Side-chain swaps in a nanobody against a Paucidesulfovibrio response regulator

The target is a response regulator receiver domain-containing protein from Paucidesulfovibrio, possibly just one domain of it: MNRNEIMILIVDRNPHVREFLGREFRSRGFGICAAGSAEAMRCRLASSTRPDLVILDPDLPPYGEDALLGELCSAHPDLPLVLHGHGVGDYSCPGPGVIELVEKSGRTDALGAAVDRALWRASRRTDAL

The starting binder is a nanobody (VHH): QVQLVESVGGLVQPGDSLRLSCAASGPDGDIWMWAWFRQVPGKEREFVSHIFMTGTTDYADSVEGRFTISRDSAKRTVYLQMNTLAPEDTAAYYCAALQLVSYQGPSLGFDVSWGQGTLVTVSS

The predicted pose of the binder on its target:
């Protein structure tokens, strides 16, 4: 087993956003992979190096936003999601999946807090703190 | 599972500062969260501060503004800078770490490790 690193998949159509977020979270110690399309995302999710969390902008043509989220929630119910986009305030997963919602800005503090909450909600711990 | 070794505490005067450190040794694996707790004999252990890998911090109301948590990932060490110490800060201070468990599971898992505690005494 080779799980020394918490892996985040960044899914965003904009290469500048992928690069910015990748640099920010890698500097904090996370492993980072990225996808610019739904097909690239599916390839990453099918790989042997499955991410532990996805940061997703649901505006990912040619997909409608609801269809992409529905696919993720049904195919990967154990995978916590952080939606990072514009106007994301009313999305939800059908079923028990973990989802956090963050409006895009030029800063990563709210996004970082959402990653913390998503990982906390989705993880198993041996003792309560 | 990592072993946590805390720095030596001390006896200080009111208004003094003290810096605690806690270093992890043992297996690799991300430490997702570091925390400090404290305990006065005969009372429940209470939360002091935590810091996540993302850099997000939180503090108990009683220490906010006076204490600062920080970490050095390369040294696998957490610090607690305690300023403006008062007699009510007298306690045994414990560090804790949530470390990624390296195993074949569907969910992300963390084990909690605790330090042995170090006494900080602020004279009255």
């Amino acid at each position: 087993m080779n799980r020394n690193e918490i892996m985040i998949l960044i899914v965003d159509r904009n290469p500048h956003v992928r690069e910015f977020l990748g640099r920010e979270f890698r500097s904090r110690g996370f492993g980072i992979c990225a996808a610019g399309s739904a097909e690239a995302m599916r390839c990453r999710l099918a790989s042997s190096t499955r991410p532990d969390l996805v940061i997703l902008d649901p505006d990912l043509p040619p997909y409608g936003e609801d269809a992409l989220l529905g696919e993720l929630c049904s195919a990967h119910p154990d995978l916590p999601l952080v939606l990072h986009g514009h106007g994301v305030g009313d999305y939800s997963c059908p079923g028990p999946g973990v989802i956090e919602l963050v409006e895009k800005s030029g800063r990563t503090d709210a996004l970082g807090a959402a990653v913390d909450r998503a990982l906390w909600r989705a993880s198993r711990r041996t003792d309560a703190l | 599972q990592v072993q946590l070794v805390e720095s030596v505490g001390g006896l200080v005067q009111p208004g003094d500062s003290l810096r605690l450190s806690c270093a992890a040794s043992g297996p690799d694996g991300d430490i997702w969260m570091w925390a400090w707790f404290r305990q006065v004999p005969g009372k429940e252990r209470e939360f002091v501060s935590h810091i996540f890998m993302t850099g997000t911090t939180d503090y108990a109301d009683s220490v906010e503004g006076r204490f600062t948590i920080s970490r050095d990932s390369a040294k696998r060490t957490v610090y607690l800078q305690m300023n403006t110490l008062a007699p009510e800060d007298t306690a045994a201070y414990y560090c804790a770490a949530l470390q990624l468990v390296s195993y074949q599971g569907p969910s992300l898992g963390f084990d909690v490790s605790w330090g042995q505690g170090t006494l900080v005494t602020v004279s009255s």

The site combines helical residues of the target (including R28, G112, V115, D116, L119 and W120) with loops: R3 to I6, G29 and F30, the area around D52, and the tail from S123 to L129. The nanobody's CDR1 lies against I6 and the D116 helix, CDR2 sits between F30 and D116, and CDR3 runs along the tail and reaches the N-terminal loop. Numbering is sequential along each chain, with no antibody scheme.

All structures here are computational models, and the outcomes are predicted from those models, not measured.

The first mutant is D28→A + T56→S. In the starting binder, D28 of CDR1 only grazes target N4, while T56 of CDR2 hydrogen bonds to target D116. The pair is strongly disfavored by the calculation. A28 still grazes N4 and S56 keeps the bond, so the swapped residues' own contacts explain little. The losses are elsewhere: binder D30 lets go of target E5 and the I6 backbone, and binder L98 leaves target R125. The loops may have shifted, but either swap could be responsible, and the starting design remains the running best.

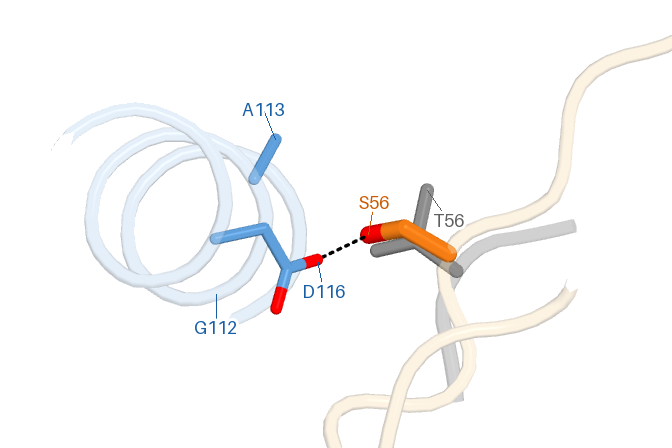
T56→S near target G112, A113 and D116, with the old side chain in gray, the new one in orange and target residues in blue. The close-ups each come from a single predicted structure, whose polar contacts are dashed; the description keeps to bonds found in a majority of the models.

D30→E lengthens an acidic side chain in CDR1. The aspartate pairs backbone to backbone with target N4, rests against E5 and I6, and hydrogen bonds to the I6 backbone. Predicted affinity decreases sharply, and the swap is dropped. The model cannot place this mutant with confidence, so there are no new contacts to read. Since the charge is unchanged, the likely problem is reach: an extra methylene could carry the carboxylate past its backbone partner.

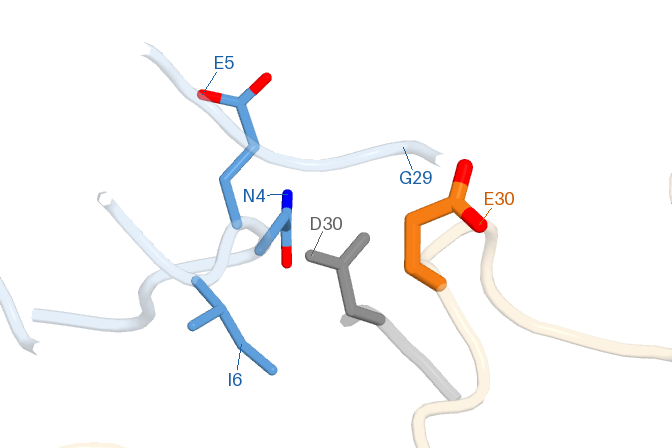
D30→E beside target N4, E5, I6 and G29.

F110→S replaces a CDR3 ring that lies against target I6 and S123, at a position whose backbone pairs with R124 and T126. This is expected to be a much weaker binder and is not kept. Serine still bonds to the R124 backbone, but the I6, S123 and T126 contacts go, as do binder D30's hydrogen bonds to the N-terminal loop. Binder L100 gains target L119 and binder S102 gains target D52, evidently without compensating. The ring probably fills a space between the two ends of the target chain that a small polar residue leaves empty.

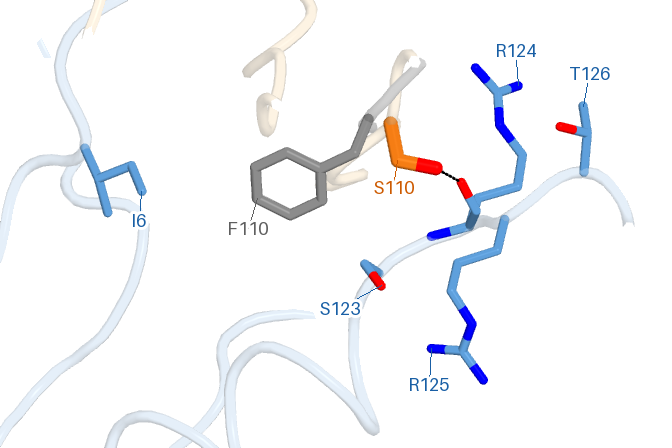
F110→S with target I6 and S123 through T126.

S102→L + L108→T changes CDR3 in two places. S102 only brushes target M1, N2 and R3, whereas L108 leans on D52 and pairs with R124 through its backbone. The combination is computed to be highly unfavorable and is set aside. No reliable pose emerges. Leucine may suit the polar N-terminus poorly, or the shorter, branched threonine may disturb the pairing with R124, but the two effects cannot be separated.

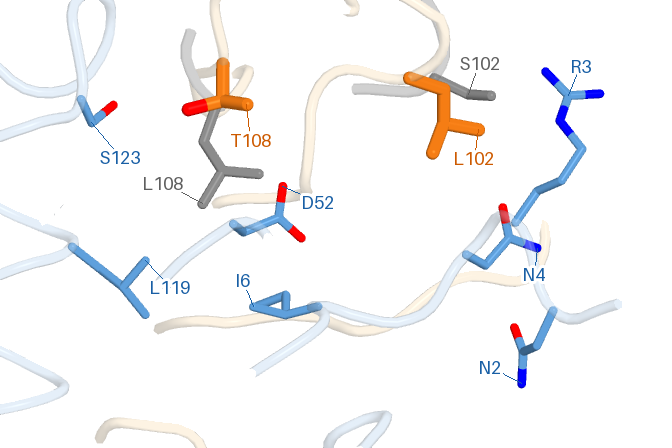
S102→L + L108→T among target N2, R3, N4, I6, D52, L119 and S123.

T56→R puts a long, positive side chain in place of the threonine that hydrogen bonds to target D116. The swap is predicted to be severely deleterious, so threonine stays. The modelled complex is too uncertain to interpret. Arginine beside aspartate suggests a salt bridge, but it may simply be too long for a partner already within threonine's reach, and the target's own R117 is the next residue along.

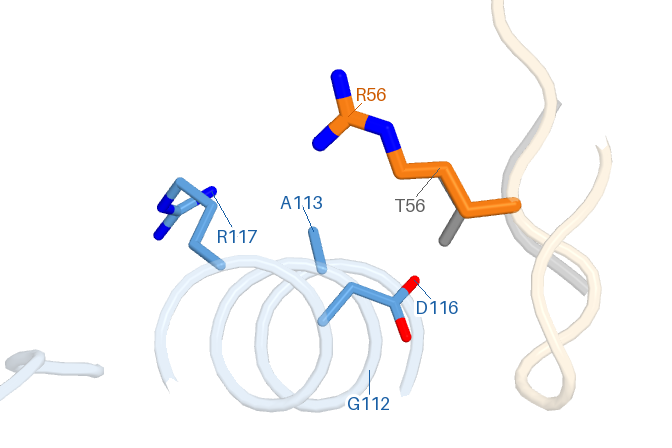
T56→R near target G112, A113, D116 and R117.

W32→L shrinks a CDR1 residue that touches target I6, D116, L119 and W120. Predicted affinity increases, and this mutant becomes the running best. Leucine itself contacts only L119, but binder M33 and F52 now both meet target W120, and binder T54 gains a hydrogen bond to the G112 backbone. My reading is that the bulky indole kept its neighbors off the helix, while leucine preserves a hydrophobic contact and lets them settle closer.

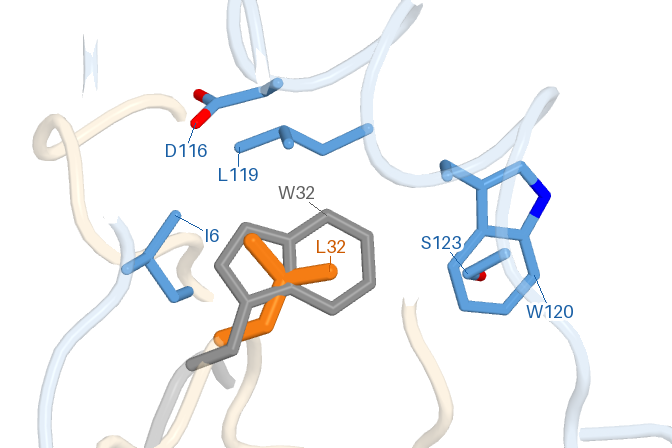
W32→L facing target I6, D116, L119, W120 and S123.

On that background, L98→R alters a CDR3 leucine that touches target W120, R125 and L129. The calculation disfavors it, and the running best keeps its leucine. Arginine holds on to W120 alone. Although binder T54 gains a backbone bond to target D116, the grip on the tail loosens: binder F110 loses its pairing with R124, and binder V112 and W114 lose D127. In this pose the arginine seems to give up nonpolar contact without finding a partner for its charge.

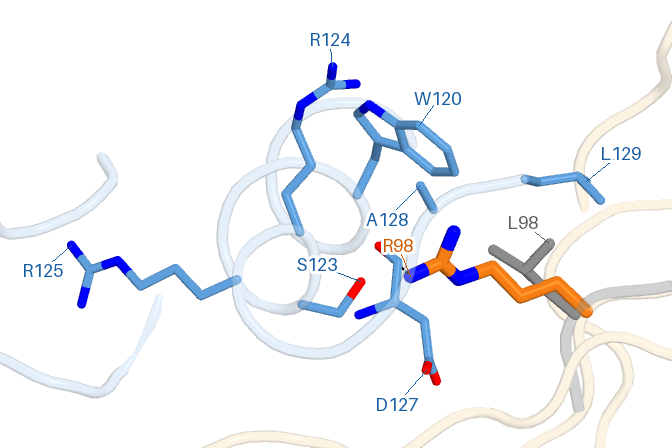
L98→R with target W120, S123, R124, R125, D127, A128 and L129.

Next is S102→R. In the running best, this CDR3 serine hydrogen bonds to the backbone of target R3. The mutant is expected to be a stronger binder and is carried forward with W32→L. Arginine bonds to the backbones of both R3 and E5, lies along R3, and forms a salt bridge with target D52, while binder L108 picks up L119. Its length and spread of hydrogen bond donors probably let it tie the N-terminal loop to D52, outweighing the nearby positive charge of R3.

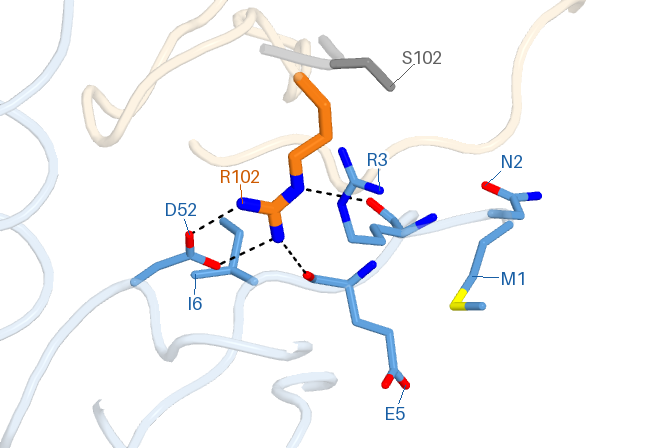
S102→R among target M1, N2, R3, E5, I6 and D52.

S107→R makes the same substitution further along CDR3, where serine rests against target R124. It is computed to be very unfavorable and goes no further. The arginine leaves R124 and makes only glancing contact with T126. Binder F37 also loses target L129, and binder L108 loses L119. Crowding or repulsion next to R124 could account for this.

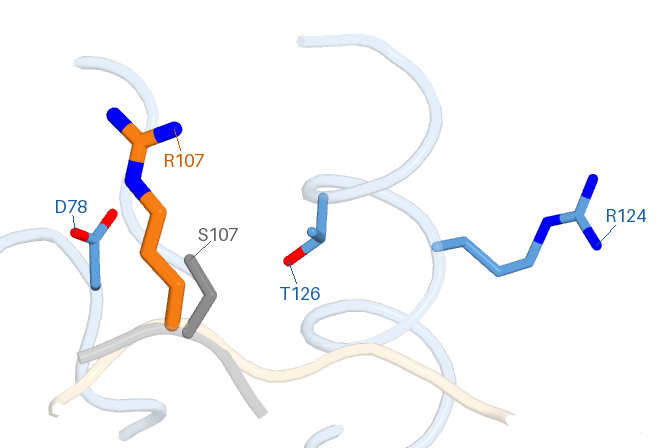
S107→R near target D78, R124 and T126.

L100→V + V112→D changes both flanks of CDR3. L100 covers target N4, E5 and I6, and V112 touches D127 and L129 while its backbone bonds to T126. Predicted affinity decreases, leaving the running best unchanged. V100 reaches only I6, and D112 has no lasting contact. Binder M33, F37 and L98 all lose target L129, despite new backbone bonds from binder D28 and T54 elsewhere. An aspartate beside target D127 and the hydrophobic L129 plausibly pushes the tail away, though the valine may contribute too.

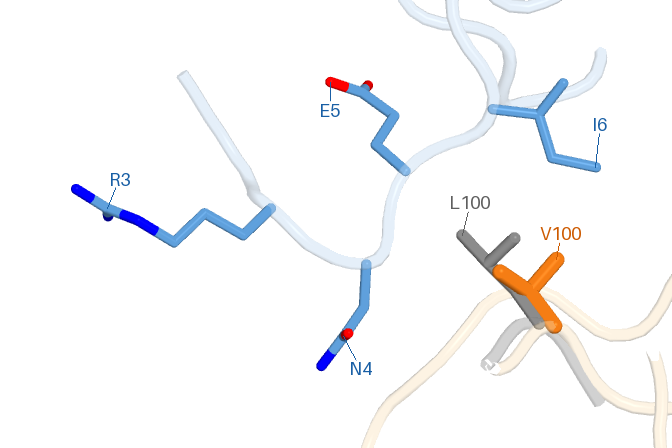
L100→V against target R3, N4, E5 and I6.

M33→A + L100→V pairs that same valine with a truncation in CDR1. M33 spans target W120 and L129, and L100 again starts out on N4, E5 and I6. This pair is predicted to be strongly deleterious and is discarded. Alanine makes no stable contact, and valine is again left with I6. Binder W114 loses target L129, L108 loses L119, and P106 loses D78. Removing methionine likely opens a gap in the hydrophobic cluster, but without L100→V on its own the cost cannot be divided.

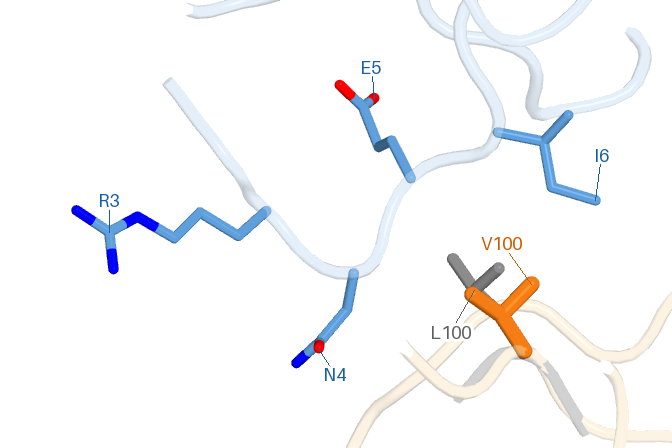
The L100→V swap of this pair, with target R3, N4, E5 and I6.

S107→D tries a negative charge at the serine that rests against target R124. The calculation disfavors it heavily, so serine is retained. No salt bridge to R124 appears, and the aspartate just skims R50. Binder T54 loses its bond to target R28 and binder L100 loses N4 and E5, suggesting a wider shift. With both charges faring poorly here, a need for a small, neutral residue fits better than simple electrostatics.

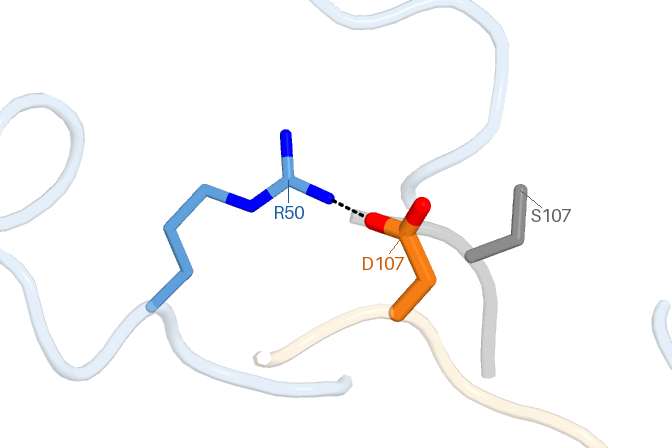
S107→D near target R50, with the old binder laid onto the new pose.

T54→A + L98→R combines a CDR2 swap with one seen earlier. T54 touches target R28, F30, G112 and D116, hydrogen bonding to all but F30, and L98 now touches W120 and L129. The pair is predicted to be beneficial and joins W32→L and S102→R in the running best. A54 nestles against F30, G112 and V115, and the backbones of binder residues 54 to 56 all bond to target D116. R98 contacts W120, R125 and L129, bonds to the D127 backbone and forms a salt bridge with its side chain, despite the like charge of R125. Binder L100 gives up E5 and I6, and L108 gives up L119.

The smaller alanine probably lets CDR2 wrap around D116, while arginine now has the acidic partner it lacked before. Neither swap can claim the gain alone, since the earlier L98→R mutant had neither A54 nor R102.

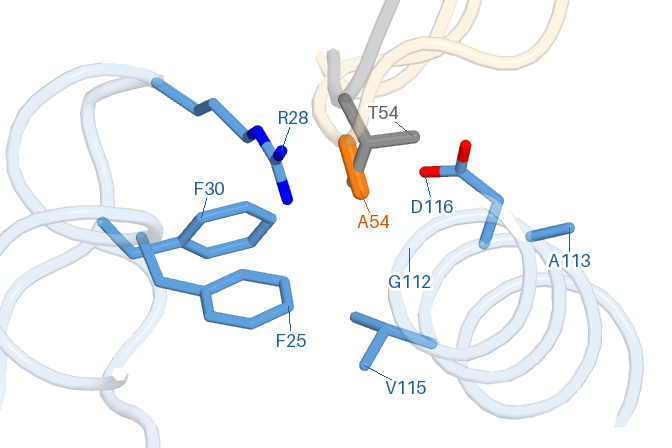
T54→A among target F25, R28, F30, G112, A113, V115 and D116.

D30→S revisits the CDR1 aspartate, which still bonds to the backbones of target N4 and I6 and touches E5 and I6. It is predicted to be neutral, and the running best keeps aspartate. Serine preserves those hydrogen bonds and the I6 contact, though it loses E5 and binder L100 loses N4. This suggests that a short hydrogen bonding side chain matters more here than negative charge.

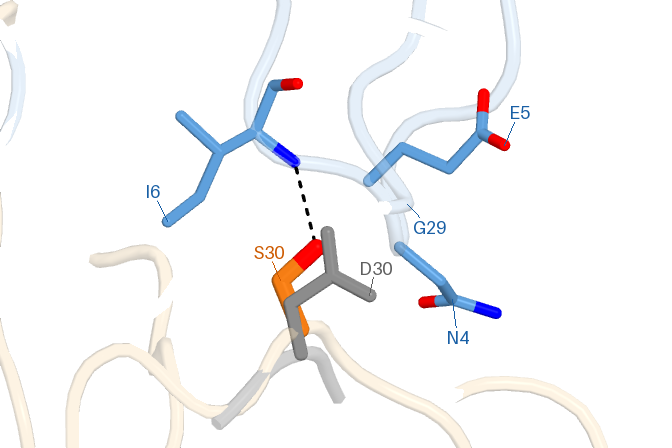
D30→S beside target N4, E5, I6 and G29.

D30→Y places an aromatic ring at the same position, where aspartate holds target N4, E5 and I6. Predicted affinity decreases steeply, and the swap is not adopted. Tyrosine abandons that loop to lie against target F30 and hydrogen bond to D116. Binder G55 loses its own bond to D116, and binder M33 loses W120. Taken with glutamate and serine, this points to a spot that has room only for short side chains.

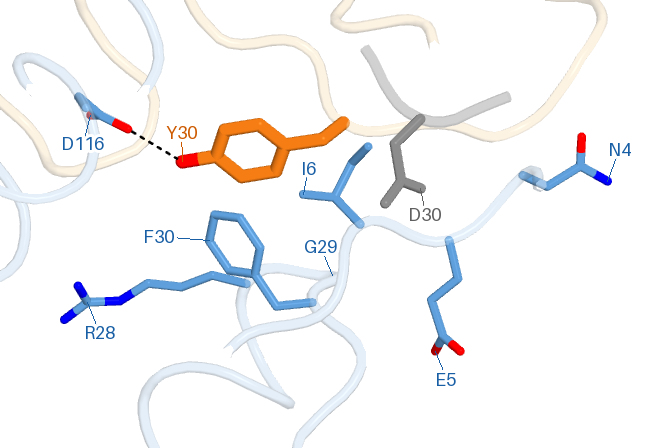
D30→Y with target N4, E5, I6, R28, G29, F30 and D116.

The best design overall carries W32→L + T54→A + L98→R + S102→R. It has a confidently modelled interface and is expected to be a much stronger binder than the start: QVQLVESVGGLVQPGDSLRLSCAASGPDGDILMWAWFRQVPGKEREFVSHIFMAGTTDYADSVEGRFTISRDSAKRTVYLQMNTLAPEDTAAYYCAARQLVRYQGPSLGFDVSWGQGTLVTVSS

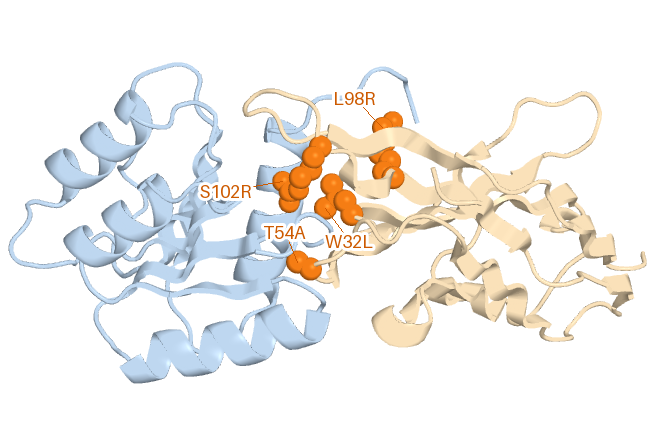
The whole final complex, with the target in pale blue, the binder in pale orange and the side chains that differ from the start as orange spheres.

For this target, the predictions favor a binder that holds the N-terminal loop, the D116 helix and the tail together. At the N-terminal loop, they favor a short polar residue at binder position 30 and an arginine at 102 that reaches target D52. Along the helix, they favor leucine over tryptophan at 32, with M33 and F52 against target W120, and a compact CDR2 with A54 and T56 around target D116. On the tail, the favored designs keep F110 and L108 paired with target R124, a serine at 107, and M33, F37, V112 and W114 around target L129. Arginine at 98 is favored only in the design that also has A54 and R102, where it reaches target D127.

The calculations argue against longer side chains at binder position 30, arginine at 56, either charge at 107 and loss of the ring at 110. Trimming M33 or L100 and making 112 acidic also look risky, though those swaps appear only in pairs. Added charges are favored where the model shows them reaching a partner, and an opposite charge nearby does not guarantee that they will.